Scientist: What is the target?

Colleague: It is a HicB family antitoxin from a type II toxin-antitoxin system in Actinomycetes, possibly just one domain. The site spans exposed strands, a helix with hydrophobic and acidic patches, and nearby loops.

Scientist: The target sequence is MAKHRLSVVTYREDDGRYVAQCLEADISSFGGTRAEAEEMITEALELYLEDEPVPAPVSDAAVGTVEVEVADG

The binder is a nanobody, starting as QVQLVESGGGLVQAGGSLRLSCTASGRTISKYNGAWFRQAPGKERDRVSAISSSGGSTWYHDSVKGRFTISRDNAKNTVYLQMNSLKPEDTAVYYCAAFVGPVDSDYIAITYWGQGTQVTVSS

Colleague: Numbering is sequential along each chain, with no antibody scheme. All structures and binding effects here come from computation rather than experiment.

The nanobody's CDR3 runs along a target strand, with backbone hydrogen bonds from Ile108 to Phe30 and from Ile110 to Ser28. CDR1 meets the acidic end of the target's helix. Each step mutates the parent, the best design so far.

Scientist: Take the nanobody's Arg27Tyr, Gly101Leu and Ala109Thr. Arg27 touches the target's Asp51 and forms a salt bridge with Glu52, Gly101 grazes Met40, and Ala109 rests on Ser29 and Met40. What happens?

Colleague: Computed binding goes down sharply, and no reliable pose emerges. Lost charge pairing or crowding near Met40 could be responsible, but the mutations cannot be separated.

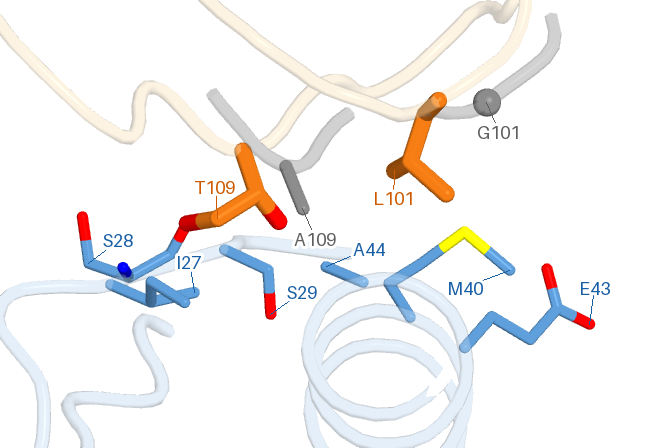
Binder mutations Ala109Thr and Gly101Leu near target Ser29, Met40 and Ala44, with old side chains gray, new ones orange and target residues blue. Here and below, any dashes link polar atoms that lie close in one sampled model; the discussion ignores those that don't recur across predictions.

Scientist: What about Lys31Arg with Asp106Arg? Lys31 lies against the target's Leu47 and pairs with Glu50 and Asp51, while Asp106 only brushes Phe30.

Colleague: Computed binding is about unchanged, so the parent stays. Arg31 keeps lysine's contacts. Arg106 forms a salt bridge with the target's Asp15 and a backbone hydrogen bond to Arg17, though it lies against that residue's like charge. The nanobody's Arg27 loses its bridge to Glu52, so gains and losses may cancel.

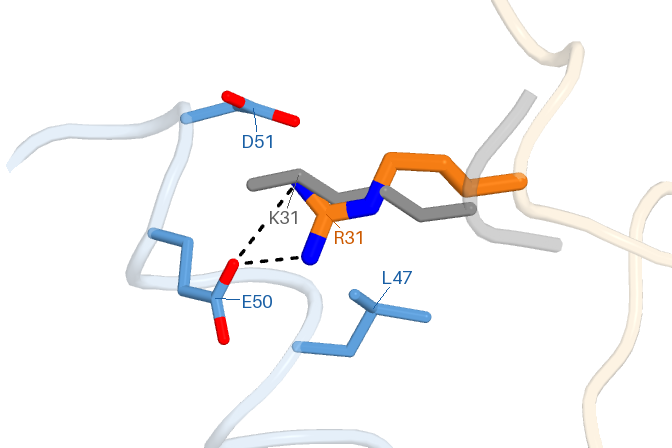
Binder mutation Lys31Arg beside target Leu47, Glu50 and Asp51.

Scientist: Suppose we make Tyr32Trp and Ala109His. Tyr32 sits on the target's Leu47, and Ala109 on Ser29 and Met40.

Colleague: That design is much less likely to bind, by the model, and cannot be placed with confidence. Both side chains grow, and histidine may not fit between the target's strand and helix, though tryptophan could also be at fault.

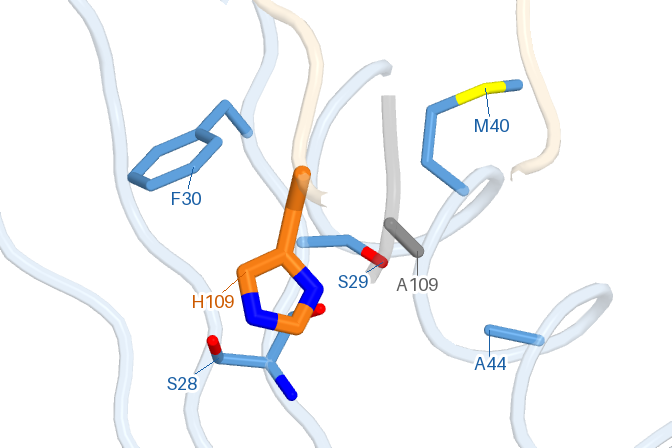
Binder mutation Ala109His near target Ser29, Met40 and Ala44.

Scientist: How do Lys31Arg, Ile108Tyr and Ala109Ser fare? Lys31 and Ala109 have the contacts just described, and Ile108 holds the target's Phe30 through its backbone.

Colleague: The modelled interface improves, and this becomes the parent. Tyr108 keeps the backbone bond, packs against Phe30 and hydrogen-bonds to the target's Arg17. Ser109 hydrogen-bonds to Ser29 and the Met40 backbone. Arg31 keeps the salt bridges but leaves Leu47. Elsewhere, the nanobody's Asp106 gains a backbone bond to Arg17, while its Glu44 comes near the target's similarly charged Asp14. The new hydrogen bonds and aromatic packing plausibly help, but the credit is shared.

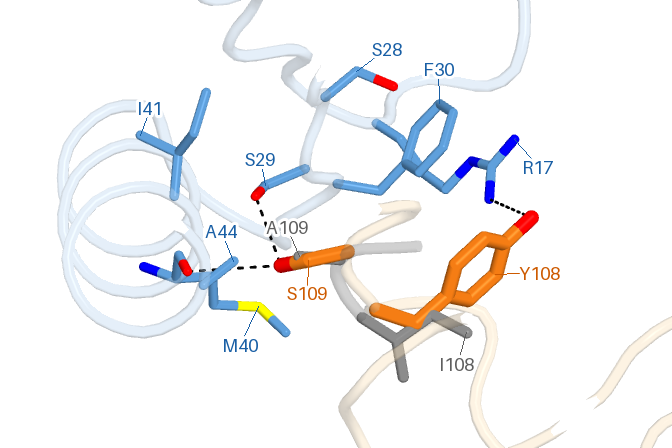
Binder mutations Ala109Ser and Ile108Tyr with target Arg17, Ser29, Phe30 and Met40.

Scientist: From that parent, consider Tyr32Asp and Tyr108Met. Tyr32 covers the target's Leu47, and Tyr108 engages Arg17 and Phe30.

Colleague: The modelled interface deteriorates badly, leaving no dependable pose. Aspartate would put negative charge by a hydrophobic residue and an acidic patch, and methionine lacks tyrosine's ring and hydroxyl. Either could hurt.

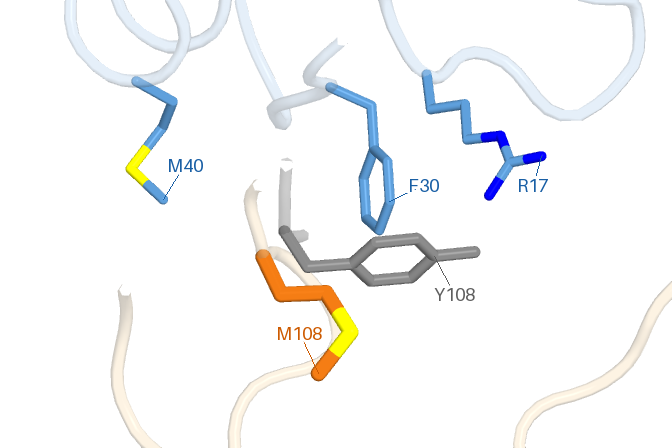
Binder mutation Tyr108Met near target Arg17, Phe30 and Met40.

Scientist: And Tyr108Val alone, replacing that same partner of the target's Arg17 and Phe30?

Colleague: Computed binding goes down. Valine keeps the backbone bond to Phe30 but loses the packing and the hydrogen bond to Arg17. This suggests that tyrosine's side chain adds something beyond strand pairing.

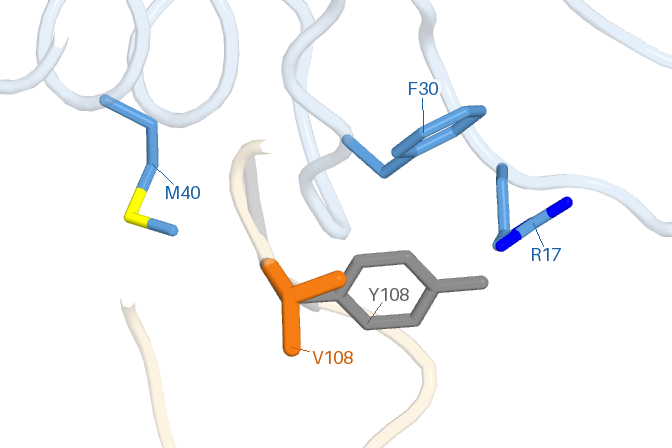
Binder mutation Tyr108Val beside target Arg17 and Phe30.

Scientist: Now take Val103Ile and Asp106Arg. Val103 has no steady target contact, and Asp106 has its backbone bond to the target's Arg17.

Colleague: By the model, this design is more likely to bind, so both mutations carry forward. Ile103 still makes no lasting contact. Arg106 keeps the backbone bond, packs on Arg17 despite their like charges, and reaches the target's Asp15 with a salt bridge and a hydrogen bond to its backbone. That looks the likelier source of the gain, but Arg106 brought no net benefit in its earlier combination, and Ile103 could act indirectly.

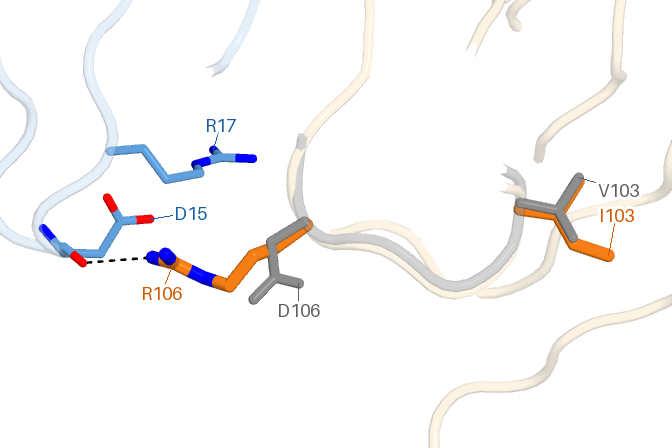
Binder mutations Asp106Arg and Val103Ile, shown with target Asp15 and Arg17.

Scientist: What does Tyr107Ala do? The ring lies across the target's Arg17, Phe30, Gly31 and Gly32.

Colleague: Computed binding goes down steeply. Ala107 touches only Met40, and neighbouring Arg106 loses its bonds to Asp15 and Arg17. In CDR1, Arg27 regains the target's Glu52 and Arg31 meets Leu47, without making up the loss. Glycines leave a flat surface that a ring can cover, so Tyr107 probably anchors this part of CDR3.

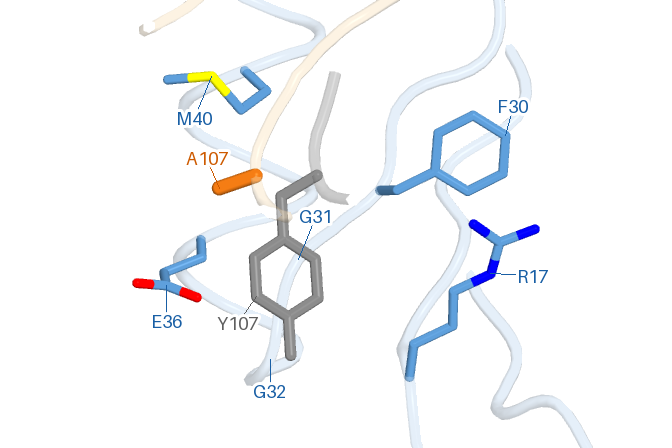
Binder mutation Tyr107Ala with target Arg17, Phe30, Gly31, Gly32 and Met40.

Scientist: Then there is Thr111Leu. The threonine packs against the target's Ile27 and Tyr48.

Colleague: The modelled interface improves, making this the new parent. Leu111 trades Ile27 for Ala44 and Leu47 while keeping Tyr48, and the nanobody's Tyr112 now packs on Glu52. A longer, nonpolar side chain probably suits this hydrophobic helix face better than a small, polar one.

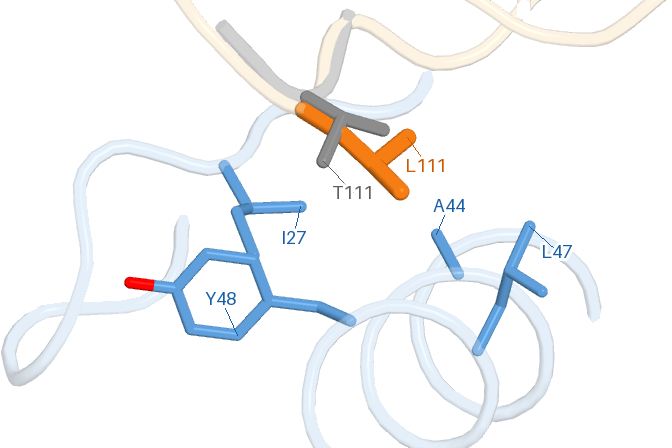
Binder mutation Thr111Leu among target Ile27, Ala44, Leu47 and Tyr48.

Scientist: What of Arg106Tyr, Tyr108Asp and Ile110Trp? Arg106 holds the target's Asp15 and Arg17, Tyr108 holds Arg17 and Phe30, and Ile110 pairs with the Ser28 backbone.

Colleague: The model finds this far less likely to bind and gives no trustworthy pose. The mutations remove the charge facing Asp15 and the ring on Phe30 while adding bulk to the paired strand. Any of these might explain it.

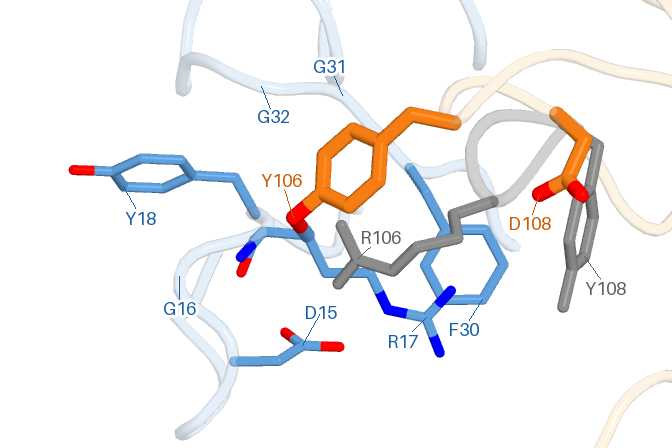
Binder mutations Arg106Tyr and Tyr108Asp near target Asp15, Arg17 and Phe30.

Scientist: Suppose Arg106Asp, Tyr108Ile and Ser109Ala restore the starting residues. They replace contacts with the target's Asp15, Arg17 and Phe30, and serine's hydrogen bond to Ser29.

Colleague: Computed binding goes down a long way. Asp106 only skims Arg17 and Phe30, Ile108 keeps just its backbone bond, and Ala109 rests on Ser29 and Met40. The nanobody's Tyr107 also loses Arg17, and a new hydrogen bond from its Tyr32 to the target's Asp51 does not compensate. These CDR3 residues seem to matter as a group.

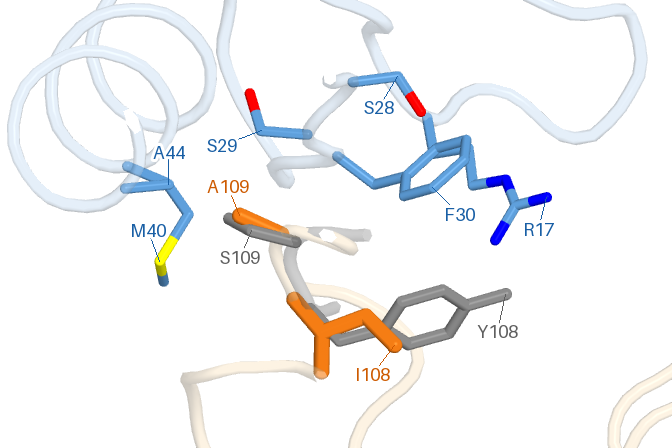
Binder mutations Tyr108Ile and Ser109Ala with target Arg17, Ser29, Phe30 and Met40.

Scientist: How about Arg27Tyr, Arg31Leu and Tyr112Gln? Arg27 hydrogen-bonds to the target's Asp51 backbone, and Arg31 pairs with Glu50 and Asp51. Tyr112 packs on Tyr48 and Glu52, hydrogen-bonding to the latter.

Colleague: The modelled interface deteriorates. Tyr27 and Leu31 find no steady partners, Gln112 hardly reaches Tyr48, and the nanobody's Val2 loses a backbone bond to Glu52. The end of the helix appears to suit positive charges and a ring, though their separate contributions are unknown.

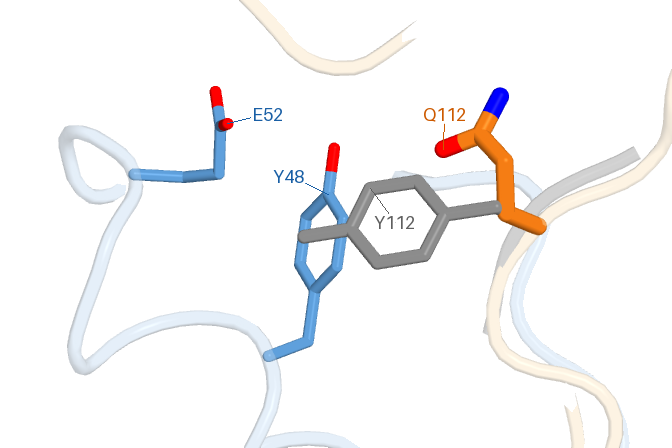
Binder mutation Tyr112Gln beside target Tyr48 and Glu52.

Scientist: Consider Arg27Asn, Arg106Glu and Ser109Asp. The old residues bond to the target's Asp51, to Asp15 and Arg17, and to Ser29, respectively.

Colleague: This design is much less likely to bind, by the model. Asn27 makes only glancing contact with Asp51, and Glu106 retains just the backbone bond to Arg17. Asp109 still bonds to Ser29 but presses on nonpolar Met40 and Ala44. Burying a charge there is probably costly, as is making the binder more negative against an acidic target.

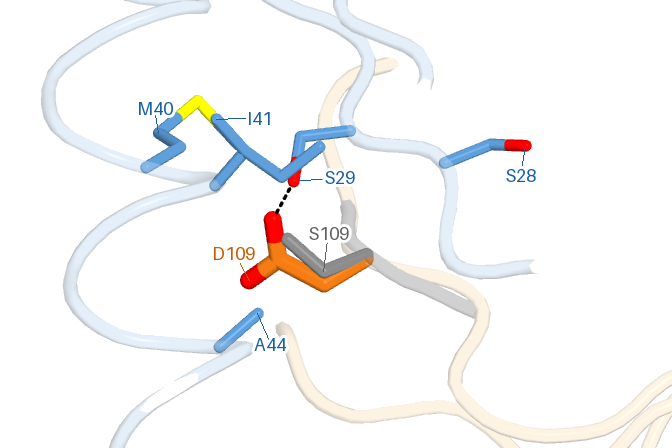
Binder mutation Ser109Asp near target Ser29, Met40 and Ala44.

Scientist: What happens with Tyr107Met and Ile110Tyr? Tyr107 covers the target's Arg17 and Phe30 through Gly32, and Ile110 pairs with Ser28.

Colleague: The modelled interface deteriorates severely, with no convincing pose. Flexible methionine may be a poor substitute for a flat ring, consistent with the alanine result, but Tyr110 could also disturb the strand.

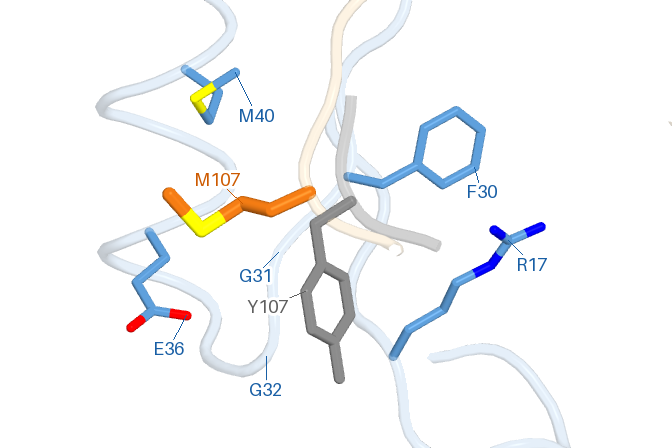
Binder mutation Tyr107Met with target Arg17, Phe30, Gly31 and Gly32.

Scientist: And Tyr107Glu, Ser109Val and Tyr112Asn? Tyr107 lies on that same patch, Ser109 bonds to the target's Ser29, and Tyr112 meets Tyr48 and Glu52.

Colleague: Computed binding goes down heavily, and the binder's position is uncertain. Both rings and the serine hydroxyl are gone, so lost packing and hydrogen bonding may each contribute.

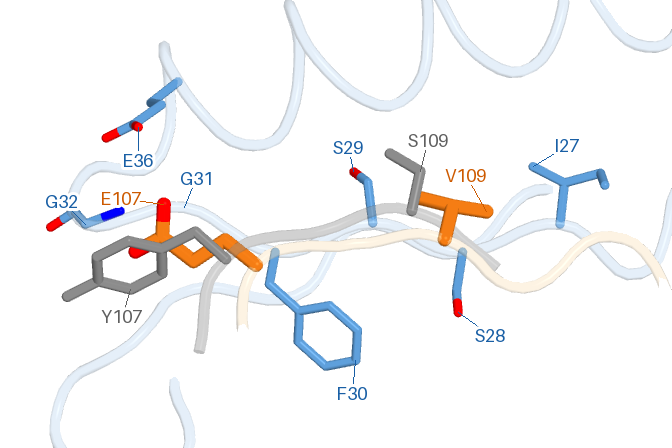
Binder mutations Tyr107Glu and Ser109Val near target Ser29, Phe30, Gly31 and Gly32.

Scientist: Take Tyr107Trp, Tyr108Arg and Tyr112Met. These tyrosines contact the target's glycine patch, its Arg17 and Phe30, and its Tyr48 and Glu52, respectively.

Colleague: By the model, binding is far less likely, and no pose is reliable. Arg108 might repel the target's Arg17, tryptophan might be too large, and methionine gives up a ring and hydroxyl. The cause remains unresolved.

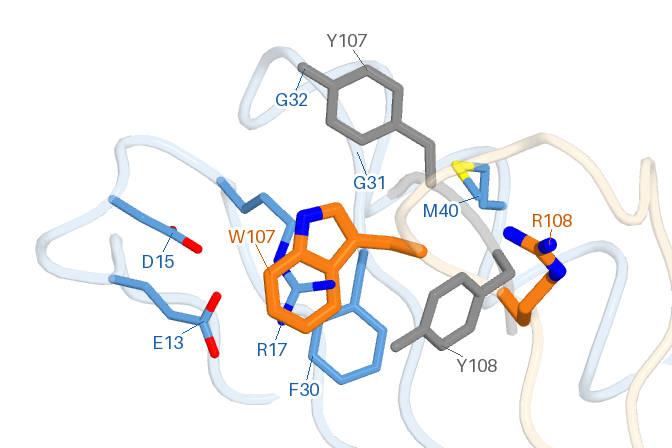
Binder mutations Tyr107Trp and Tyr108Arg, laid onto the parent's pose, near target Arg17, Phe30, Gly31 and Gly32.

Scientist: Which design is best overall?

Colleague: The one carrying Lys31Arg, Val103Ile, Asp106Arg, Ile108Tyr, Ala109Ser and Thr111Leu. Its modelled interface is confident and improves greatly on the start. Its sequence is QVQLVESGGGLVQAGGSLRLSCTASGRTISRYNGAWFRQAPGKERDRVSAISSSGGSTWYHDSVKGRFTISRDNAKNTVYLQMNSLKPEDTAVYYCAAFVGPIDSRYYSILYWGQGTQVTVSS

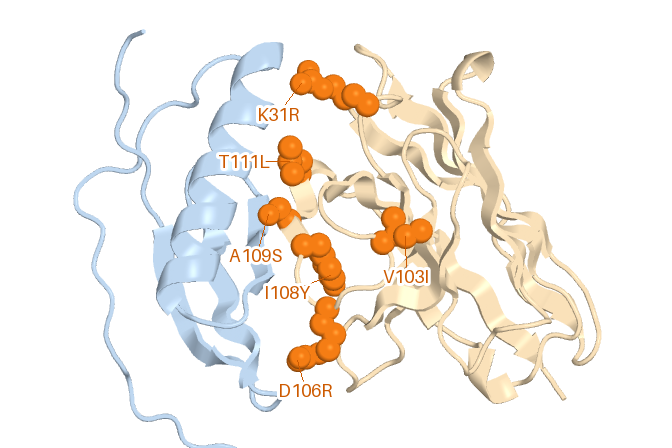
The whole final complex, with the target pale blue, the binder pale orange and side chains that differ from the start as orange spheres.

Scientist: So what does this target want from a binder?

Colleague: The predictions favor a CDR3 paired with the target's strand at Ser28 and Phe30. Single mutations give the clearest support to binder Tyr107 over the glycine patch, Tyr108 against Phe30 and Arg17, and Leu111 on the hydrophobic helix face. Combined mutations suggest arginine at binder position 106 facing Asp15, a small serine at 109 beside Ser29, tyrosine at 112 by Tyr48 and Glu52, and positive charges at 27 and 31 near the helix's acidic end.

They argue against swapping the rings at 107 and 108 for small side chains. More tentatively, they disfavor extra bulk at 109 or 110, replacing Tyr32, and adding negative charge along the binding face.